# Mutating a minibinder against the repressor NicR

The target is NicR, an HTH-type transcriptional repressor from Pseudomonadota.

Target sequence: MAQLGARPGFLIRRLHQIHVALFAEECGVFGITPVQYSIMCVAQARPGLDQSELTQEVGVDRATLANVLARLEKRALVRRERTTRDRRLKRVYLTETGAALLEEMAEPARRAHARTIAALTGGDRDAFLDALTRLVIAGNEYGRAPMRIG

Starting minibinder: SKKKFEKEIDKILKELKKILEKYGKKNPKEVEKALDEIKEILEEVPDAKSKEELEEVFFEILRVLKKNGFSSKKLFYSIATYLYDALFDYLQ

Predicted starting complex, target first:
């Protein structure tokens, strides 16, 4: 019998709710959402991606990314520069203020992620993360904004 | 709709008030000041077109709480737990 609590969709929604609550507890004082944090981390690791490339790295649709970037830019956490080859393409960079905020958030964000899965230890934790990764990769085409694989 | 969500704002503010009073250690005037600012943020919810944009609304509420001197981690967890259901169900 598939009880409600055993259904994958219910469990995934509940775990995501728990993760968001833990991220809010650890990082809420910074006013940075999980997706904003991901964007800033990608911009730090790979400076100069254009917005299309950034949607593929983060897995959000183009309109959502544009709105989120505008809010990060308003806070002076990222900046955008036009390319010389195509003036409609803008490359995204983390600002000095954004980099400083990421550094301040590094340990609280690490704690939020670790606490989300803290009930799993050793091999169970690794197996869970592997399974989750395989599911995300395999289901990528059904996502609203498929992520870049590889 | 925008009109339908405006009735939900009053319900959300009442629940947030209970949470703030339980964890906030602030006088009623400080609680009401924070709730007035949060009301303005909640009015942006109908403009959100994705769950990511709703997350921005909800984290902005947390930022306002910090600005008004409410900084307890348990407060933030309680607010996030409540708001997740209240706001993400709106997009359903």
């Amino acid at each position: 019998m598939a009880q409600l609590g055993a259904r994958p969709g219910f469990l995934i929604r509940r775990l995501h709710q728990i993760h968001v609550a833990l991220f809010a507890e650890e990082c809420g004082v910074f006013g940075i959402t999980p997706v904003q944090y991901s964007i800033m981390c990608v911009a730090q690791a790979r400076p100069g991606l254009d917005q299309s490339e950034l949607t593929q790295e983060v897995g959000v649709d183009r309109a959502t990314l544009a709105n989120v970037l505008a809010r990060l830019e308003k806070r002076a956490l990222v900046r955008r520069e036009r390319t010389t080859r195509d003036r409609r393409l803008k490359r995204v960079y983390l600002t000095e203020t954004g980099a400083a905020l990421l550094e301040e958030m590094a340990e609280p964000a690490r704690r939020a992620h670790a606490r989300t899965i803290a009930a799993l230890t050793g091999g169970d934790r690794d197996a869970f993360l592997d399974a989750l990764t395989r599911l995300v990769i395999a289901g990528n085409e059904y996502g609203r904004a498929p992520m870049r694989i590889g | 709709s925008k009109k339908k969500f405006e009735k939900e704002i009053d319900k959300i503010l009442k629940e947030l008030k209970k949470i703030l009073e339980k964890y906030g250690k602030k006088n009623p005037k400080e609680v009401e000041k924070a709730l007035d600012e949060i009301k303005e943020i909640l009015e942006e919810v109908p403009d959100a077109k994705s769950k990511e944009e709703l997350e921005e609304v909800f984290f902005e509420i947390l930022r306002v709480l910090k600005k008004n001197g409410f900084s307890s981690k348990k407060l933030f967890y309680s607010i996030a737990t409540y708001l997740y259901d209240a706001l993400f169900d709106y997009l359903q």

Every structure here is computed rather than measured, and every effect on binding is a judgment drawn from a predicted interface.

## 1. Ser50, Arg63 and Phe76

What happens with asparagine in place of the binder's Ser50, glutamate in place of Arg63 and valine in place of Phe76? Ser50 hydrogen-bonds to NicR's Thr64, Arg63 sits near its similarly charged Arg75, and Phe76 lies against its Gly28 and Val29.

Prediction: The modelled interaction gets much weaker, so the starting design remains the incumbent, the best so far. The mutant has no reliable placement on the target, and the blame cannot be divided among its mutations.

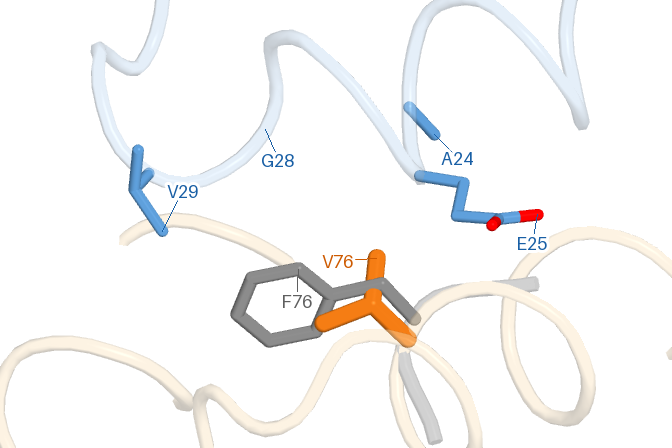
Valine (orange) in place of Phe76 (gray), with the target's Ala24, Glu25, Gly28 and Val29 in blue. These views use one predicted model apiece and draw its polar contacts as dashes; the description keeps to bonds found in a majority of the models.

## 2. Tyr84

How does the binder fare with phenylalanine in place of Tyr84? This helix 4 tyrosine hydrogen-bonds to NicR's His16 and rests against His16, Gln17 and Val20.

Prediction: The modelled interaction holds about steady, and the incumbent stays. Phe84 keeps Gln17 and Val20 but loses His16, which suggests the hydroxyl's hydrogen bond adds little.

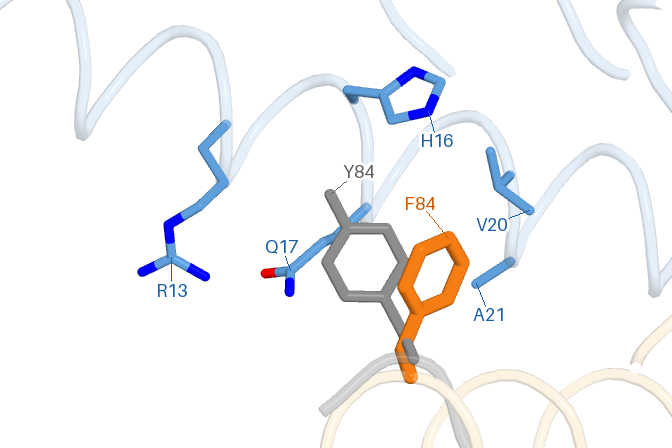
Phenylalanine in place of Tyr84, beside the target's His16, Gln17 and Val20.

## 3. Glu55, Lys73 and Tyr77

What about aspartate in place of the binder's Glu55, tyrosine in place of Lys73 and phenylalanine in place of Tyr77? Glu55 touches NicR's Thr33. Lys73 meets its Glu25 and forms a salt bridge with Glu26, close to Arg111, while Tyr77 covers Ala21 and Glu25.

Prediction: This mutant is rejected, with a much weaker modelled interaction. Its docking is uncertain. Losing the lysine's charge beside two target glutamates is one plausible cause, though it is not tested alone.

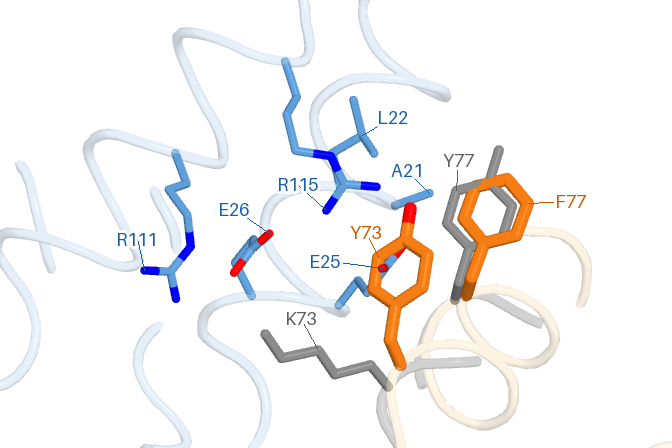
Tyrosine in place of Lys73 and phenylalanine in place of Tyr77, overlaid on the incumbent's pose near the target's Ala21, Glu25 and Glu26.

## 4. Phe76 and Tyr84

What follows from asparagine in place of the binder's Phe76 and methionine in place of Tyr84? The first ring contacts NicR's Gly28 and Val29, the second its His16, Gln17 and Val20.

Prediction: Little changes in the modelled interaction, and neither mutation is kept. Asn76 retains Gly28, while Met84 lies along Gln17, Val20 and Ala21. Apparently the interface can manage without these two rings.

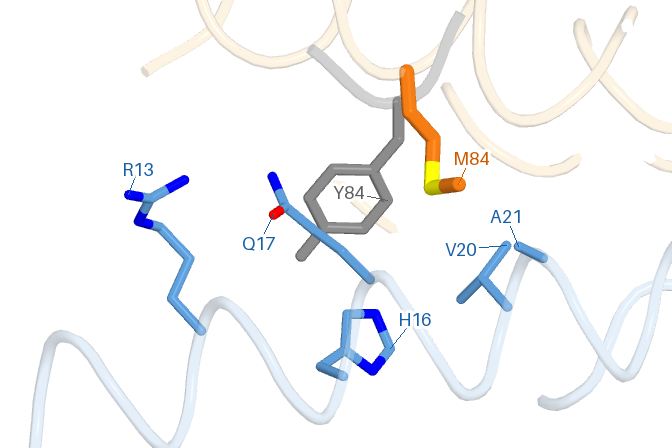
Methionine in place of Tyr84, near the target's Gln17, Val20 and Ala21.

## 5. Glu52

What does leucine in place of the binder's Glu52 do? From helix 3, the glutamate nestles against NicR's Val35, Val60 and Thr64.

Prediction: The modelled interaction gets weaker, and Glu52 stays. No dependable pose emerges. Leucine might seem a natural partner for two valines, but the site may need glutamate's longer, unbranched shape or its polar tip.

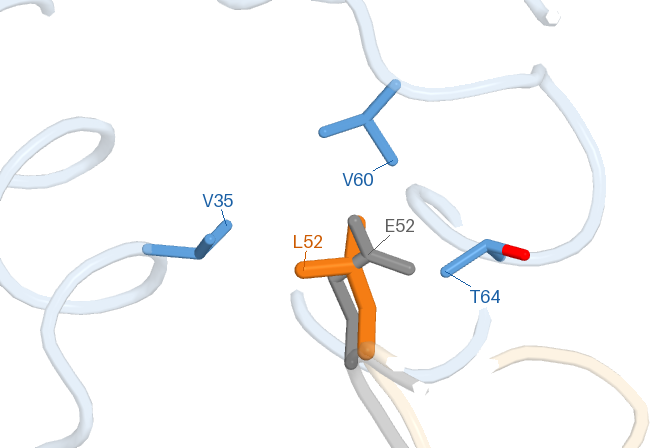
Leucine in place of Glu52, with the target's Val35, Val60 and Thr64.

## 6. Glu56 and Phe76

How do aspartate in place of the binder's Glu56 and leucine in place of Phe76 work together? Glu56 touches NicR's Thr33 and Val68, hydrogen-bonds to Gln36 and forms a salt bridge with Arg71. Phe76 sits on the target's Gly28 and Val29.

Prediction: Together they leave the modelled interaction much weaker, so the incumbent stands. The complex cannot be placed with confidence, and this mutant alone does not reveal which mutation is responsible.

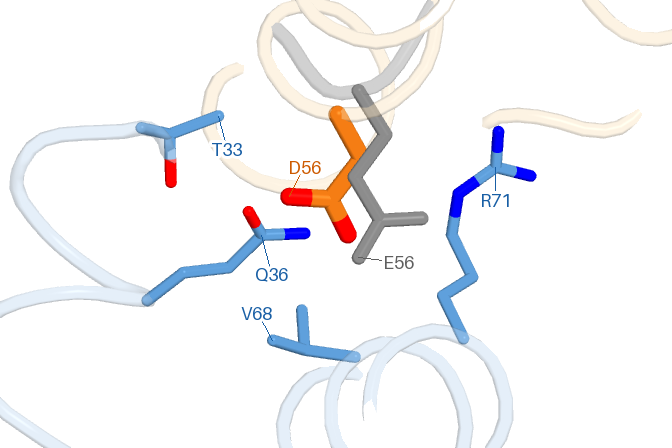
Aspartate in place of Glu56, near the target's Thr33, Gln36, Val68 and Arg71.

## 7. Glu56

And aspartate in place of Glu56 by itself? It shortens the binder side chain that reaches NicR's Thr33, Gln36, Val68 and Arg71.

Prediction: The modelled interaction is essentially unchanged, and the incumbent is retained. Asp56 preserves the Gln36 hydrogen bond and the Arg71 salt bridge while letting go of Thr33 and Val68. That implicates Leu76 in the previous mutant, alone or in combination with the aspartate.

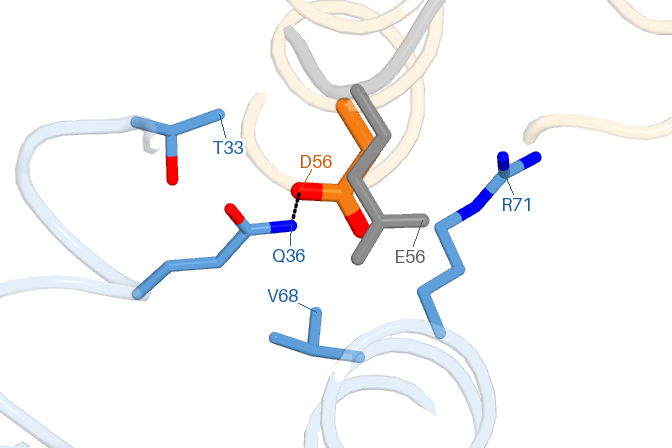
Aspartate in place of Glu56, shown with the target's Thr33, Gln36, Val68 and Arg71.

## 8. Phe76 and Tyr84

What comes of asparagine in place of the binder's Phe76 with glutamine in place of Tyr84? Phe76 contacts NicR's Gly28 and Val29, and Tyr84 its His16, Gln17 and Val20.

Prediction: The modelled interaction gets much stronger, and this mutant becomes the incumbent. Asn76 only grazes the target. Gln84 lies against Gln17 and Val20 and hydrogen-bonds to the backbone of Gln17.

Mutant 4 differs only in having methionine at 84, so glutamine makes the difference when Asn76 is present. The two side chains are similar in size, but glutamine's amide can donate a hydrogen bond, which probably helps anchor helix 4.

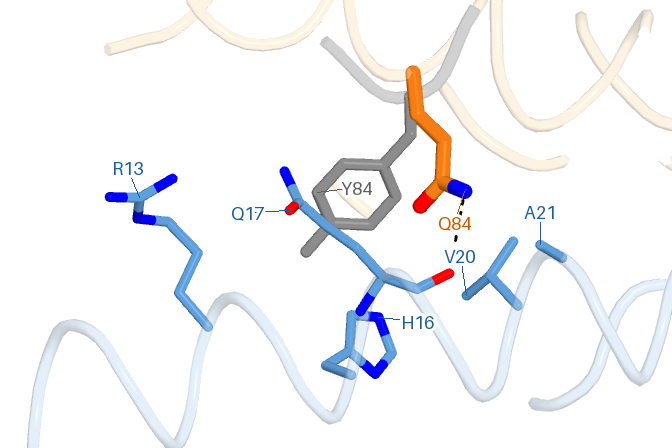
Glutamine in place of Tyr84, beside the target's His16, Gln17 and Val20.

## 9. Asn27 and Glu53

What is the effect of serine in place of the binder's Asn27 and methionine in place of Glu53? Asn27 is in a loop with no lasting target contact, while Glu53 touches and hydrogen-bonds to NicR's Asn67.

Prediction: A weaker modelled interaction rules this pair out. Ser27 stays clear of the target, and Met53 touches Thr64 and Asn67 without the hydrogen bond. The binder's Phe59 and Leu62 also slip off the target's Gly28, so a shift in packing may contribute.

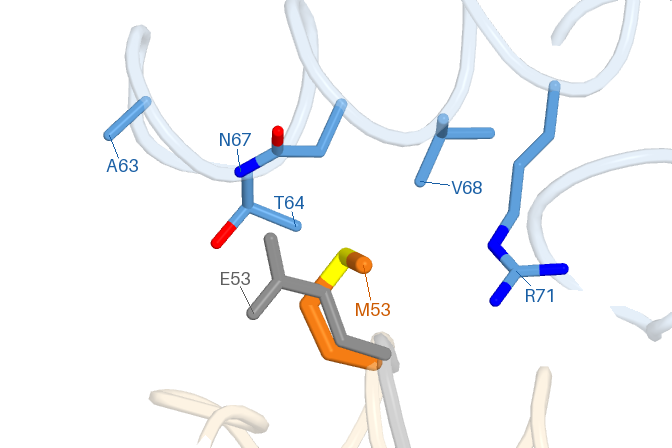
Methionine in place of Glu53, near the target's Thr64 and Asn67.

## 10. Glu56, Asn76 and Ala80

What if the binder has leucine in place of Glu56, aspartate in place of Asn76 and serine in place of Ala80? Glu56 bonds with NicR's Gln36 and Arg71. Asn76 skims the target's Ala24, Glu25, Gly28 and Val29, and Ala80 brushes Ala21 and Ala24.

Prediction: The modelled interaction weakens sharply, and all three are dropped. Leu56 meets Gln36, Val68 and Arg71 without polar bonds, Asp76 loses steady contact, and Ser80 just reaches Ala21. Leucine's bulk or repulsion between Asp76 and the target's Glu25 could be at fault.

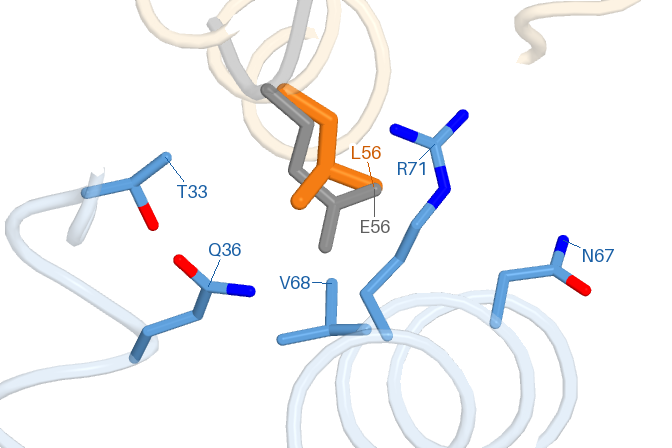
Leucine in place of Glu56, among the target's Gln36, Val68 and Arg71.

## 11. Glu56

What happens with alanine in place of the binder's Glu56? The glutamate touches NicR's Thr33 and Val68, and has its hydrogen bond to Gln36 and salt bridge with Arg71.

Prediction: The modelled interaction gets stronger, and Ala56 joins the incumbent. It touches only Arg71. Nearby, the binder's Glu53 trades its hydrogen bond with Asn67 for contact with Thr64.

The contacts alone do not explain the gain. Burying a carboxylate may cost more than its bonds repay, and alanine is both compact and well suited to a helix.

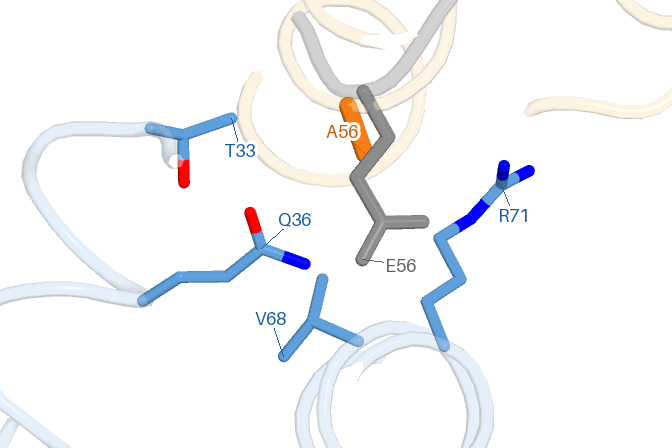
Alanine in place of Glu56, with the target's Thr33, Gln36, Val68 and Arg71.

## 12. Tyr82 and Phe88

How about histidine in place of the binder's Tyr82 and tyrosine in place of Phe88? Both are on helix 4, where Tyr82 makes no regular target contact and Phe88 leans on NicR's Arg13.

Prediction: With this pair the modelled interaction is weaker, so the incumbent stays. Tyr88 leaves Arg13 and only brushes Gln17, while His82 remains off the interface. The lost arginine contact may matter, as may an effect of His82 on the binder's fold.

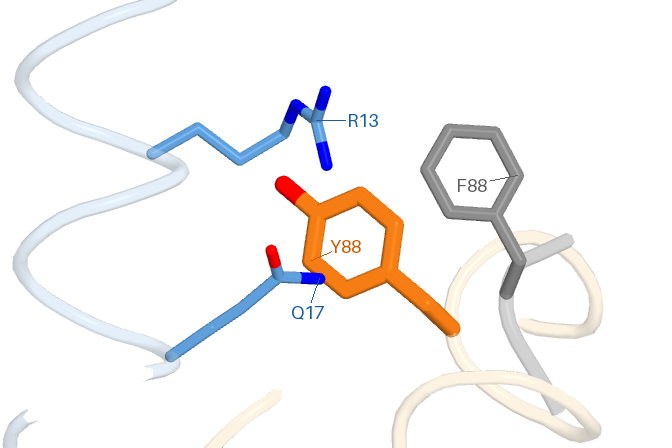
Tyrosine in place of Phe88, near the target's Arg13 and Gln17.

## 13. Tyr90

What does histidine in place of Tyr90 do? This residue, near the end of the binder's helix 4, has no consistent contact with NicR.

Prediction: The modelled interaction stays about level, and the incumbent is unchanged. His90 does not engage the target either, which fits the neutral result despite small contact shifts elsewhere.

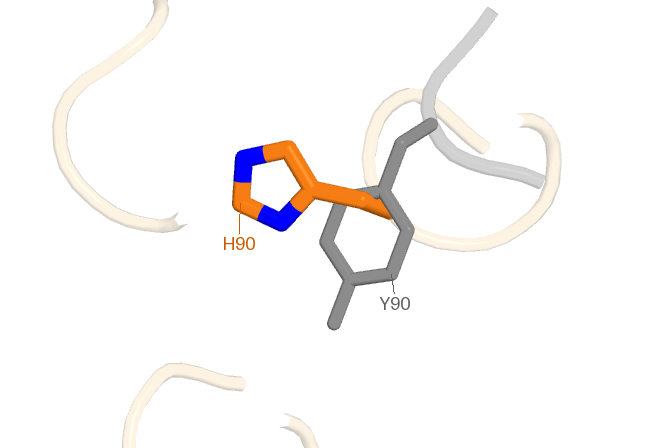
Histidine in place of Tyr90, with no target residue close enough to draw.

## 14. Ile19, Ser72 and Tyr90

What about leucine in place of the binder's Ile19, aspartate in place of Ser72 and histidine in place of Tyr90? They lie in helix 1, a loop and helix 4 respectively, and none steadily touches NicR.

Prediction: The modelled interaction strengthens, and all three enter the incumbent. They remain off the interface, but the binder's Phe58 and Phe59 gain contact with the target's Val20, and its Arg63 with Gly31. A subtle adjustment of the helices could be responsible. Since His90 alone is neutral, Leu19, Asp72 or the combination probably matters.

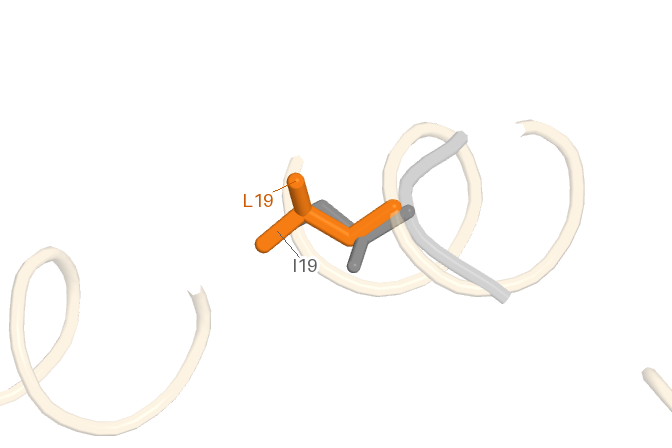
Leucine in place of Ile19, with no target residue near enough to show.

## 15. Lys51, Ala56 and Phe88

How does the binder respond to valine in place of Lys51, aspartate in place of Ala56 and tyrosine in place of Phe88? The current residues rest on NicR's His16, Arg71 and Arg13, respectively.

Prediction: The result is a much weaker modelled interaction, and the mutant is discarded. Val51 hardly reaches His16, Tyr88 stays on Arg13, and Asp56 restores the bonds to Gln36 and Arg71. The loss fits a preference for alanine over an acid at 56, though the other mutations may share the blame.

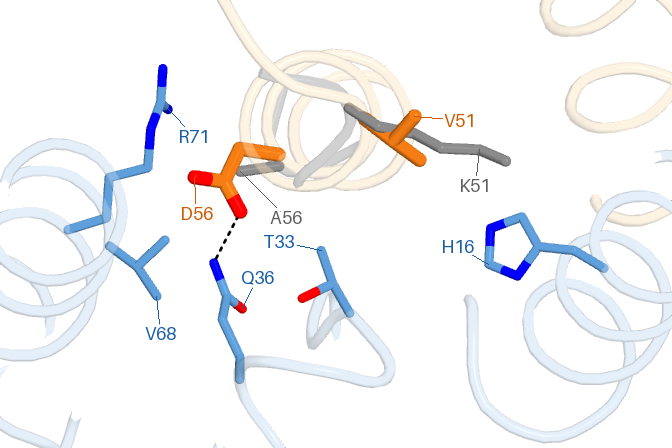
Aspartate in place of Ala56 and valine in place of Lys51, with the target's His16, Gln36 and Arg71.

## 16. Ser50, Lys51 and Lys66

What follows from histidine in place of the binder's Ser50, tyrosine in place of Lys51 and methionine in place of Lys66? Ser50 hydrogen-bonds to NicR's Thr64, while the lysines touch its His16 and Val29, respectively.

Prediction: The modelled interaction becomes far weaker, leaving the incumbent in place. Tyr51 and Met66 keep their partners, but His50 abandons Thr64 for the target's Arg144. The binder's Glu55 also loses a hydrogen bond to His16. Larger residues at the start of helix 3 may disturb its seating.

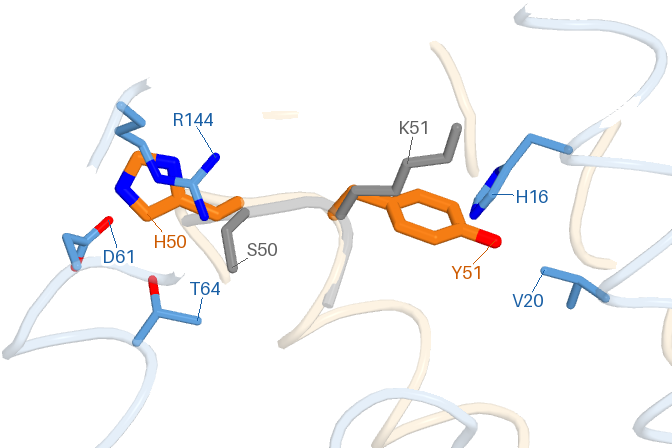
Histidine in place of Ser50 and tyrosine in place of Lys51, near the target's His16, Thr64 and Arg144.

## 17. Glu52, Glu55 and Lys66

What happens with aspartate in place of the binder's Glu52, serine in place of Glu55 and leucine in place of Lys66? Glu52 contacts NicR's Val35, Val60 and Thr64, Glu55 hydrogen-bonds to its His16, and Lys66 touches its Val29.

Prediction: Here the modelled interaction is much weaker, and the incumbent holds. No trustworthy pose is found. The shorter side chains may fall short of their partners, but their separate effects are unknown.

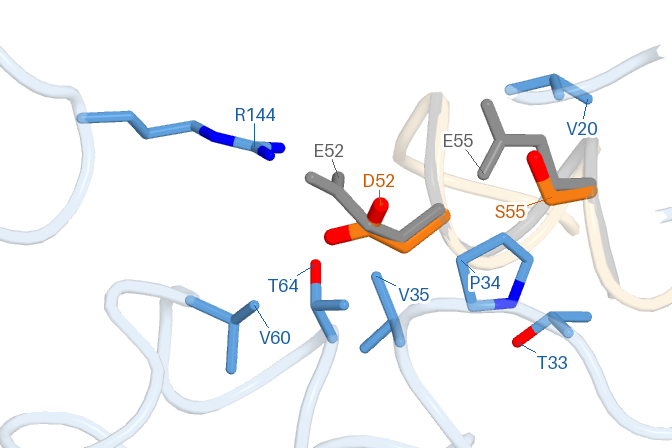
Aspartate in place of Glu52 and serine in place of Glu55, with the target's Thr33, Val35, Val60 and Thr64.

## What NicR wants from a binder

The best design is mutant 14, which carries Leu19, Ala56, Asp72, Asn76, Gln84 and His90. Its modelled interaction is much stronger than the starting design's, and its interface is predicted with confidence.

Final minibinder: SKKKFEKEIDKILKELKKLLEKYGKKNPKEVEKALDEIKEILEEVPDAKSKEELEAVFFEILRVLKKNGFSDKKLNYSIATYLQDALFDHLQ

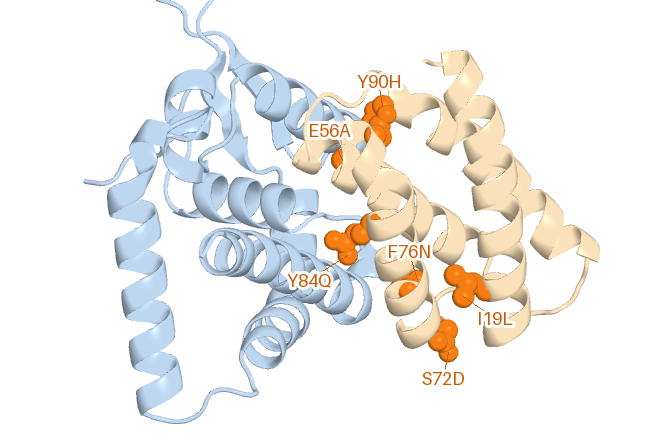
The final complex, with the target in pale blue, the binder in pale orange and the side chains that differ from the start as orange spheres.

The predicted interface centres on the binder's helices 3 and 4. Phe59 spreads over NicR's Val20, Phe23, Ala24, Gly28 and the stretch from Gly31 to Pro34, flanked by the binder's Phe58 and Leu62. These hydrophobic residues are never mutated, so their importance is inferred from structure alone.

The predictions most clearly favor glutamine at binder position 84 (with Asn76), where it can bond to the backbone of the target's Gln17, and a small, uncharged alanine at 56, against the target's Arg71. They also favor keeping the binder's Glu52 by NicR's Val35, Val60 and Thr64.

With less certainty, they favor small, polar Ser50 at the target's Thr64, long Lys51 and Glu55 at its His16, positive Lys73 at its Glu26, and aromatic Phe88 at its Arg13. Off the interface, the binder's Leu19, Asp72 and His90 are favored as a group.

The predictions argue against leucine at binder position 52 and against an acid at 56, however attractive its salt bridge looks. Leucine at 56, valine, leucine or aspartate at 76, and tyrosine at 88 also call for caution, although each appears only alongside other mutations.